Scientist: The target is a DUF1257 domain-containing protein from Bacillota, and the binder is an 87-residue minibinder.
Target sequence: MSVITSYRTRIKLSPQKNVEGRVDPTWLLMEEAVEVTAQELGGRVTGHIVDAFGRQVRCPFALVTPDFPRGVGVKVGPDGDVTFIYDHYDQEGRGYRRIAAETAERIVQNYTALAVAKALADMDYSVEVEETRQEDTRTRAVVVRGTL
Starting binder sequence: MRRLTYEERIARLEEMIEETPEDDEEFRRMLERRLRRLKRRVEVLKRFERIMSSIEPFVDVVLEESDDEDELVVRIYQRNPELEEER

In silico complex, binder last:
Amino acid sequence: MSVITSYRTRIKLSPQKNVEGRVDPTWLLMEEAVEVTAQELGGRVTGHIVDAFGRQVRCPFALVTPDFPRGVGVKVGPDGDVTFIYDHYDQEGRGYRRIAAETAERIVQNYTALAVAKALADMDYSVEVEETRQEDTRTRAVVVRGTL
Amino acid sequence: MRRLTYEERIARLEEMIEETPEDDEEFRRMLERRLRRLKRRVEVLKRFERIMSSIEPFVDVVLEESDDEDELVVRIYQRNPELEEER
Repeated sequence: MSVITSYRTRIKLSPQKNVEGRVDPTWLLMEEAVEVTAQELGGRVTGHIVDAFGRQVRCPFALVTPDFPRGVGVKVGPDGDVTFIYDHYDQEGRGYRRIAAETAERIVQNYTALAVAKALADMDYSVEVEETRQEDTRTRAVVVRGTL
Repeated sequence: MRRLTYEERIARLEEMIEETPEDDEEFRRMLERRLRRLKRRVEVLKRFERIMSSIEPFVDVVLEESDDEDELVVRIYQRNPELEEER
């Protein structure tokens, strides 16, 4: 059985990936966010996800991790709306629904940090980005520090 | 004592610049530099608000105000998984 879900976000990319032969900055930020997330989770980026039957579903970016080998895909709608797609069918109780959602949320966190960093850099701040983890809550935080 | 809003701080600096004698160019230049930095911080906050309007409900974003007007710190948190949001 296959349970493909769309995890909607409020993130908007440029509706066109390429303008005048150059990749739009919002698409570059999303690609970087997926790549950073892949490095953090020991995964890789591909151009498709896999459903529970092993069939491929194409998307601009997909993150495949050891904990979720089917992959979490990024789809971009005609008006630039970003949606995560994945098949979380879970006969064996592996926690796929939660793992996939948490993976998508981590991509959003990394994208947000990169977008903030870019906004500060565009305003001439010197920018540092780092990851921390709050010991008392185990909450992951990404910290963007801008200095003039 | 209450802290002034960014708008109030801008207005106060503009007033101080107008009150600065024409021959005190060093002090006037110092005030103008502070005003530019403060206005820049307001612009960053406006851009930040626009970015955040597109990222609900997945993260919490906290702007940390610093006494150093040249520094801004933004913390981006994952939501607490034990306290699910109503979405």
Both the structures and the binding effects discussed here are computed predictions, and nothing has been measured. The first variant is R47E/Q78E, with one mutation in helix 2 and one in strand 2. How does it compare with the start?

Colleague: It is predicted to leave binding about unchanged, so the start remains the current lead. R47 rests against the target's M123, and E47 still does, adding A119. Q78 pairs backbone to backbone with target R140. E78 keeps that pairing, and its side chain also hydrogen-bonds to R140's backbone. An acid probably suits a basic neighbor, but the extra contact brings no predicted gain.

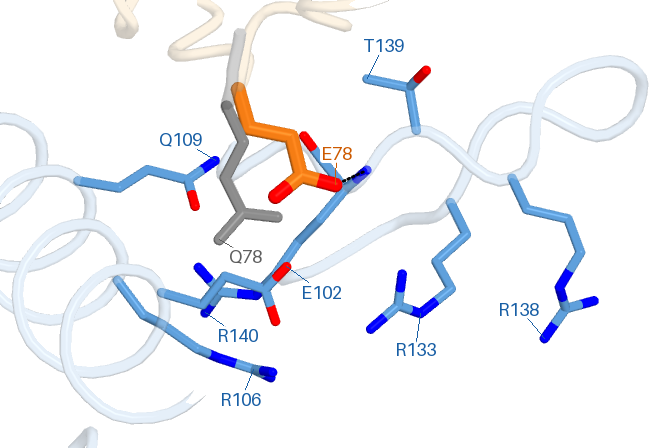
Close-up of Q78E, with the old side chain gray, the new one orange and target residues, including R140, R106 and Q109, in blue. Throughout, dashed lines are the polar contacts of just the one model drawn; some don't hold up in repeat predictions, and the text doesn't count them.

Scientist: Next is R47Q/E56D/L72M, which touches helix 2, the loop after it and strand 2.

Colleague: Predicted affinity stays about level, and the current lead is kept. Q47 still reaches target M123. E56 sits loosely near target R10, and D56 is just as loose, though near more residues. L72 packs against target Y125 while its backbone pairs with G146. M72 keeps both contacts and adds L120, presumably because methionine is also nonpolar and of similar size.

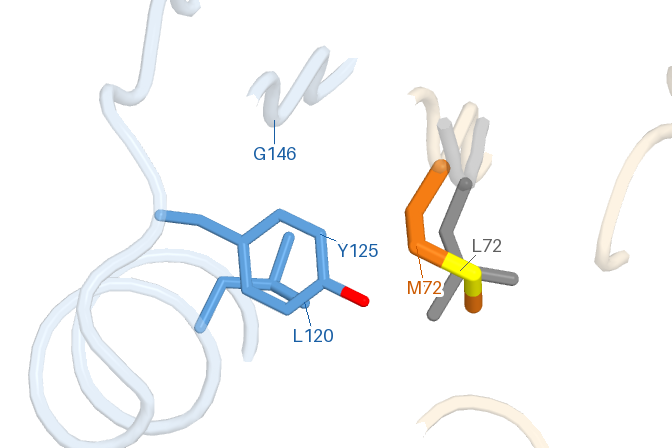
Close-up of L72M beside the target's L120, Y125 and G146.

Scientist: What about I55T/Q78M, near the end of helix 2 and in strand 2?

Colleague: This one is predicted to strengthen binding, and it becomes the current lead. I55 touches only T112 on the target, whereas T55 meets I11, V108 and T112. M78 gives up the backbone pairing with R140 and lies against E105, R106 and Q109 instead. Methionine's long nonpolar side chain may suit the carbon-rich parts of those residues. The two mutations arrive together, so neither can take the credit alone.

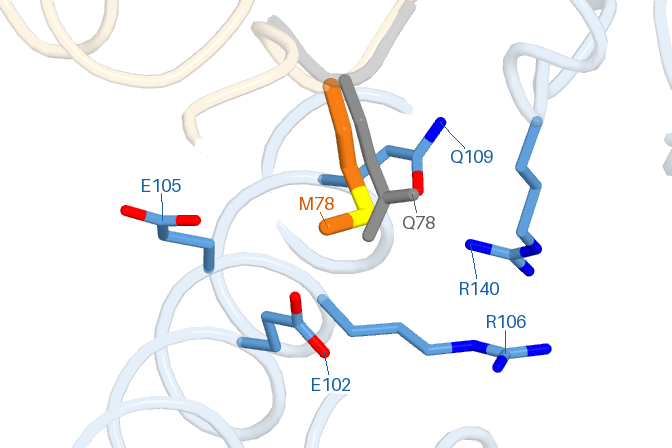
Close-up of Q78M, with the target's E105, R106, Q109 and R140 among the residues drawn.

Scientist: Now E22G/R75T, a loop position plus one in strand 2.

Colleague: The variant comes out ahead in the prediction and is the new lead. Residue 22 has no steady contact with the target before or after. R75 packs against target V143, while T75 sits only loosely near A141, V142 and V143. The gains lie elsewhere: S54 pairs backbone to backbone with target I11, E56 forms a salt bridge with R10, and P81 meets E102. The contacts don't show how either mutation would bring these about.

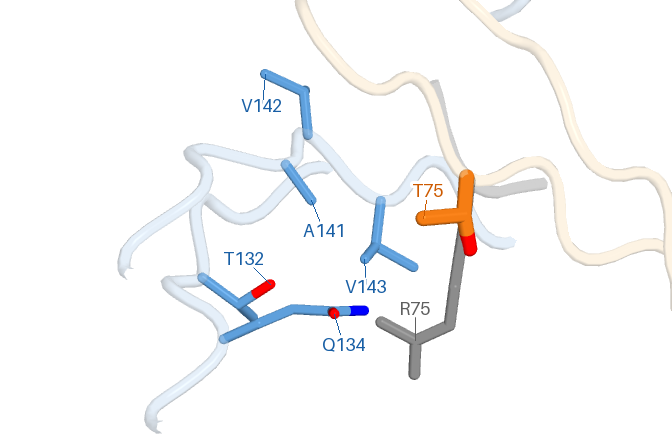
Close-up of R75T near the target's A141, V142 and V143.

Scientist: Then T55D/E86K, one in helix 2 and one in the C-terminal loop.

Colleague: It is predicted to weaken binding by a large margin, so the current lead stands. T55 packs on target I11, V108 and T112. D55 trades them for R10, with a salt bridge and a hydrogen bond from its own backbone. E86 is only loosely placed near the target, and K86 has no steady contact. R47 also loses its salt bridge with D122. A charged side chain probably fits poorly where T55 meets nonpolar I11 and V108, even with R10 close by, but E86K may contribute too.

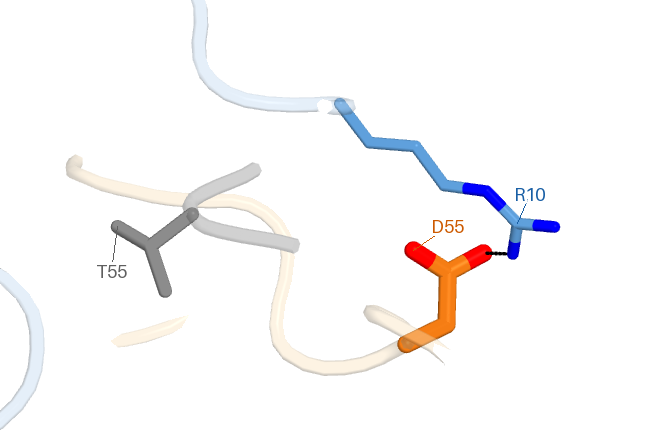
Close-up of T55D and the target's R10, with the old binder laid onto the new pose.

Scientist: How does S54E/D70N do? That is the end of helix 2 and the loop before strand 2.

Colleague: It is expected to reduce affinity, and the lead doesn't change. S54 pairs through its backbone with target I11. E54 loses that bond but packs on R10 and I11. N70 keeps D70's backbone pairing with target L148, though it gives up the negative charge. R37 drops its contact with L148, and V44 drops Y125. The contacts don't tell us which mutation is responsible.

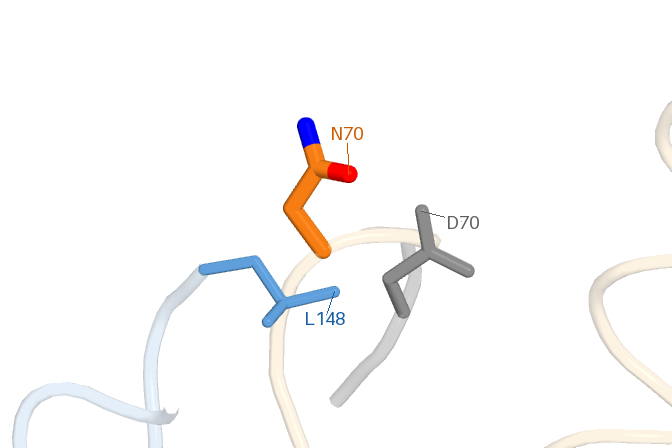
Close-up of D70N beside the target's L148.

Scientist: And S54L/L72Q, again at the end of helix 2, with a strand 2 partner?

Colleague: In the prediction it comes out behind, leaving the current lead in place. L54 packs on target R10 but loses the backbone bond to I11. Q72 keeps its pairing with G146, touches L120 and Y125, and even gains a hydrogen bond to Y125. One possible reason for the loss is that a polar side chain suits nonpolar L120 less well than leucine does. The mutation at 54 could matter as well.

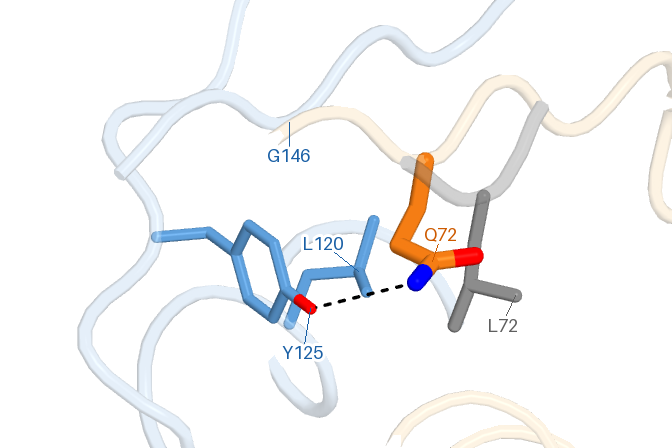
Close-up of L72Q beside the target's L120, Y125 and G146.

Scientist: The next variant is E43A/E86V/R87N, with one helix 2 mutation and two in the C-terminal loop.

Colleague: Binding is predicted to hold about steady, and the lead is retained. E43 packs on target M123, and so does the much smaller A43, so the charge at 43 appears dispensable. Neither V86 nor N87 has a steady target contact. P81 loses its contact with E102, at no visible cost in the prediction.

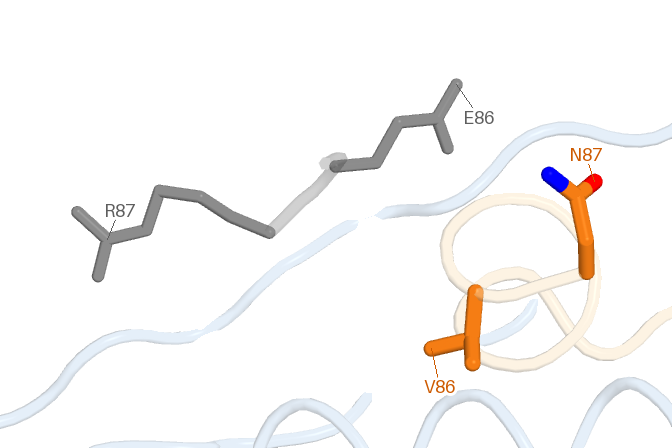
Close-up of E86V and R87N, with the old binder laid onto the new pose and no target residue close enough to be drawn.

Scientist: What happens with E71N/E85D, in strand 2 and the C-terminal loop?

Colleague: This variant is predicted to diminish binding, and the current lead stays. E71 packs on target R145 and forms a salt bridge with it. N71 loses both and makes a hydrogen bond to T147 instead. Asparagine has no charge to offer the arginine, which is a likely reason for the drop. D85 loses only a loose approach to target R97, though its share isn't tested separately.

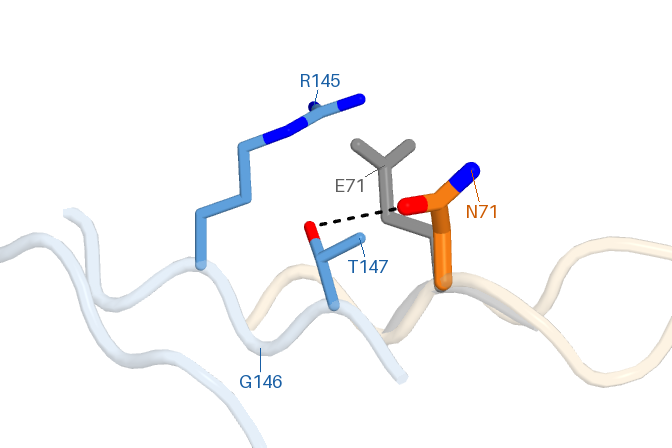
Close-up of E71N with the target's R145, G146 and T147.

Scientist: Now E43K/L72M/P81N, spread over helix 2, strand 2 and the loop after it.

Colleague: No real change in affinity is expected, so the lead remains as it is. K43 still packs on target M123, even with its charge reversed. M72 again keeps Y125 and the backbone pairing with G146 while adding L120. P81 touches E102, whereas N81 shifts to E105 and hydrogen-bonds with it. The new contacts are plausible for a polar side chain, but they don't lift the prediction.

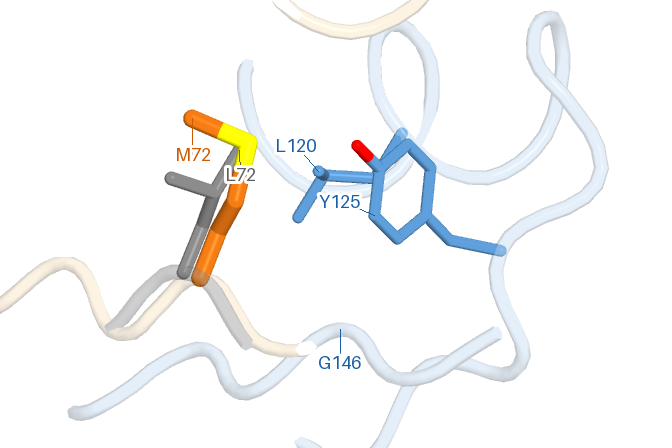
Close-up of L72M in the E43K/L72M/P81N variant, with the target's L120, Y125 and G146.

Scientist: How about V59S/V73W/T75I, which changes strand 1 once and strand 2 twice?

Colleague: It falls far behind in the prediction, and the current lead is unchanged. V59 packs on target V108 and Q109, but S59 is only loosely near them. W73 keeps R145 and adds V143, and I75 also packs on V143. Even so, R37 loses L148, T55 loses I11 and Y77 loses Q134. Small, polar serine probably covers V108 less well than valine, though the three mutations can't be separated.

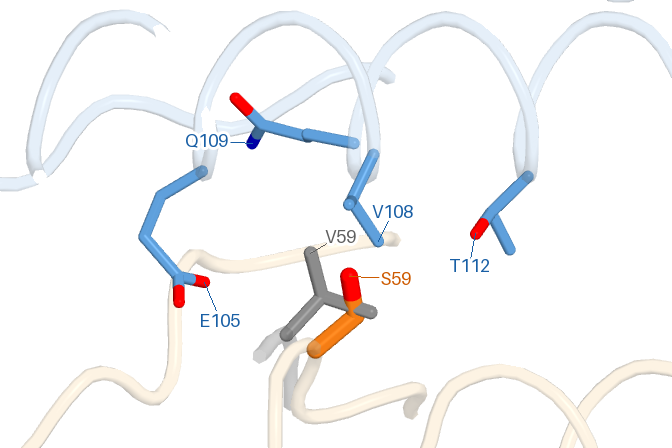
Close-up of V59S near the target's E105, V108, Q109 and T112.

Scientist: Next, S54K/E84R, at the end of helix 2 and in the C-terminal loop.

Colleague: Predicted binding is about the same, and the lead holds. K54 loses the backbone bond to target I11 and lies loosely near R10 and I11. R84 gives up E84's loose approach to Y7 and E105. Since that backbone bond can go here without a predicted penalty, its loss alone is a weak explanation for the drops seen with S54E/D70N and S54L/L72Q.

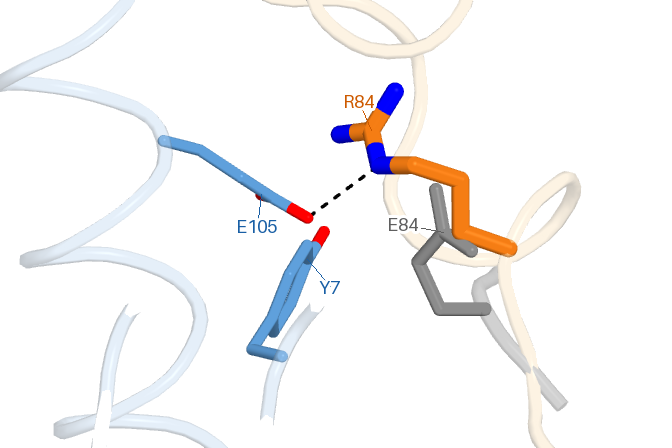
Close-up of E84R, with the target's Y7 and E105.

Scientist: And I76R/M78S/R79A, three mutations at the end of strand 2 and just beyond?

Colleague: Binding is predicted to weaken greatly, so we keep the current lead. I76 packs on target Q109, T112 and A113, and its backbone bonds to Q109 and V142. M78 covers E105, R106 and Q109, while R79 is only loosely near E105. The model can't place this variant reliably, so its new contacts can't be read. A bulky charge in place of isoleucine is a likely problem, but losing M78 may also hurt.

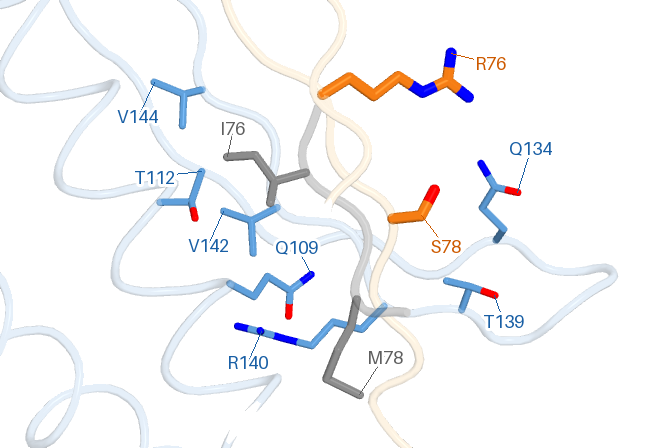
Close-up of I76R and M78S, laid onto the earlier design's pose, with target residues including Q109, T112, R140 and V142.

Scientist: Then R37N/S54E/L83I, with two mutations in helix 2 and one in the C-terminal loop.

Colleague: It is predicted to boost binding and takes over as the current lead. N37 still packs on target L148, as R37 does. E54 keeps the backbone bond to I11 and adds side-chain packing there. Residue 83 has no steady contact either way. I76 loses Q109 and P81 loses E102, so the contacts only partly explain the gain. S54E also appears in the variant with D70N that came out behind, so its effect seems to depend on its partners.

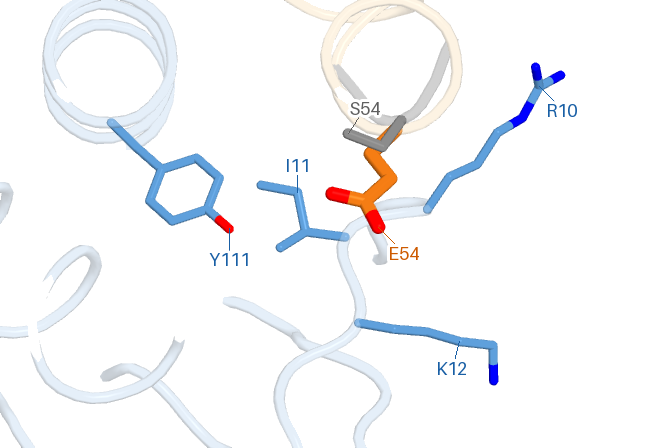
Close-up of S54E, with the target's R10, I11, K12 and Y111.

Scientist: What does R40K/P57L do, in helix 2 and the loop that follows?

Colleague: It is expected to enhance affinity, which makes it the new lead. R40 packs on target M123 and L148. K40 keeps both and adds a salt bridge with D124, a sensible match of opposite charges. P57 has no steady contact, while L57 packs on R10. F58 also gains F84, and I76 regains Q109. The pair is untested separately, so the credit is shared.

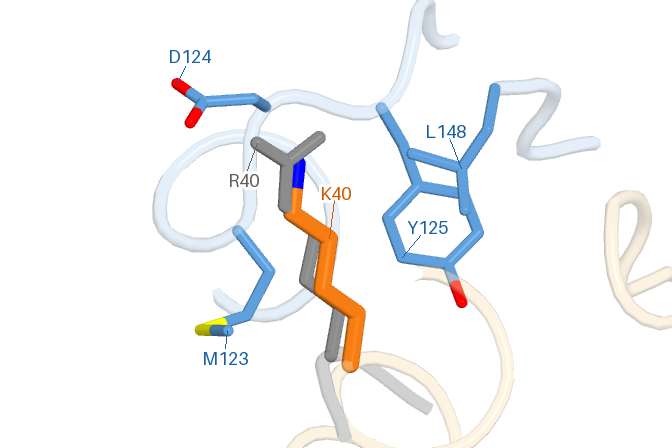
Close-up of R40K, with the target's M123, D124, Y125 and L148.

Scientist: Now F58Y/L72I, in the loop before strand 1 and in strand 2.

Colleague: The prediction puts it behind, and the current lead stays. F58 packs on target T9, F84, E105 and V108. Y58 loses F84 and E105, gains Y7, and its side chain hydrogen-bonds to R8's backbone. I72 keeps Y125 and the pairing with G146 but loses L120. Tyrosine's added polar group may suit this spot less well than plain phenylalanine, though L72I could share the blame.

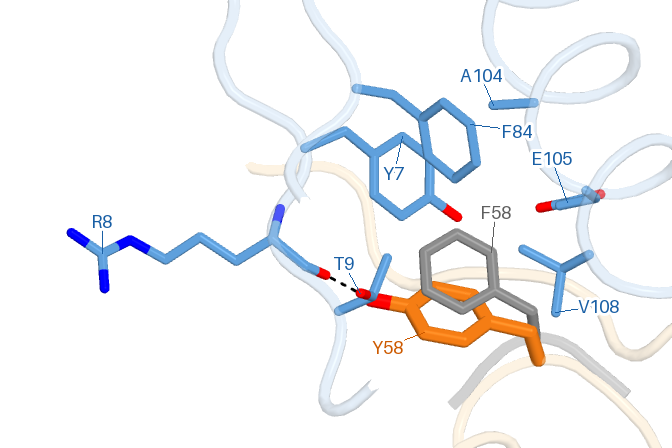
Close-up of F58Y, with target residues including Y7, R8, F84, E105 and V108.

Scientist: And E54H/V73L, in helix 2 and strand 2?

Colleague: It is predicted to weaken binding by a wide margin, so the lead is kept. E54 packs on target R10 and I11 and pairs with I11 through its backbone. H54 keeps only the packing on I11. L73 holds R145 and adds V143. Losing an acid near R10 may contribute, but S54K cost nothing on an earlier lead, so charge is at best part of the story.

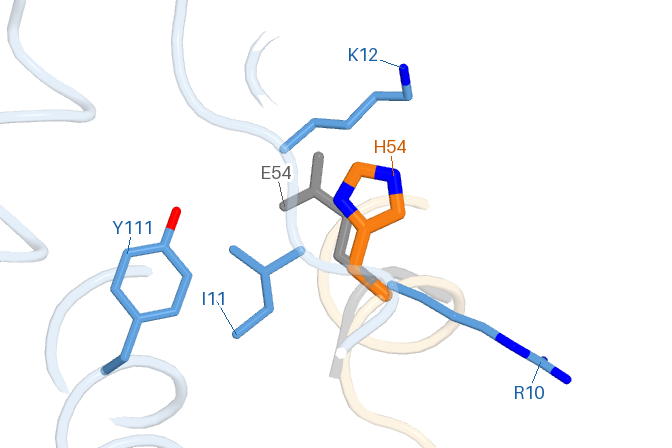
Close-up of E54H, with the target's R10, I11, K12 and Y111.

Scientist: Which design is the best overall, then?

Colleague: The one carrying R40K/P57L on top of the earlier gains. It is predicted to bind far more strongly than the start.
Final binder sequence: MRRLTYEERIARLEEMIEETPGDDEEFRRMLERRLRNLKKRVEVLKRFERIMSETELFVDVVLEESDDEDELVVTIYMRNPEIEEER

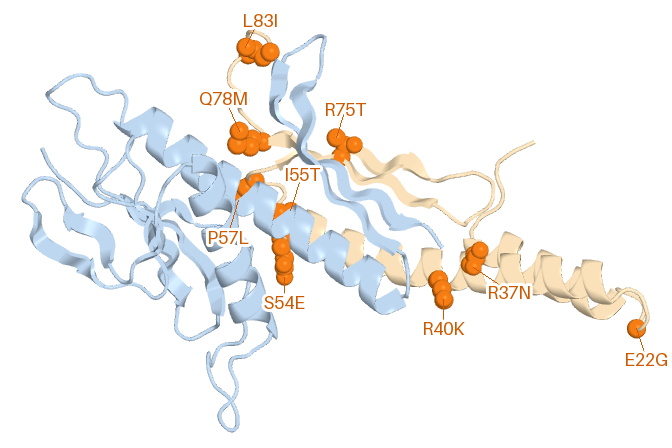
The whole final complex, with the target pale blue, the binder pale orange and the side chains that differ from the start shown as orange spheres.

Scientist: So what does this target want from a binder?

Colleague: The predictions favor a nonpolar core with charges matched around it. In helix 2, V44, F48 and I51 cover target L120, V116 and A115; they are never varied, so their importance is inferred from contacts alone. In strand 2, position 72 accepts leucine or methionine, while the variants with glutamine or isoleucine there fall behind. I76, V59 and F58 also look best left nonpolar, and M78 appears in every lead from I55T/Q78M onward.

For charges, the predictions favor an acid at 71 for target R145 and a lysine at 40 for D124. Threonine at 55 looks better than aspartate. Positions 43 and 47 tolerate quite different side chains, so they matter less. Position 54 depends on its partners, and glutamate there is promising rather than settled.

What to avoid is polar or charged side chains where the binder meets nonpolar surface, and larger side chains at 73: tryptophan and leucine both add contact with V143, yet both sit in variants that fall far behind. Most of these mutations were tried in groups, so each lesson is a lead to test singly.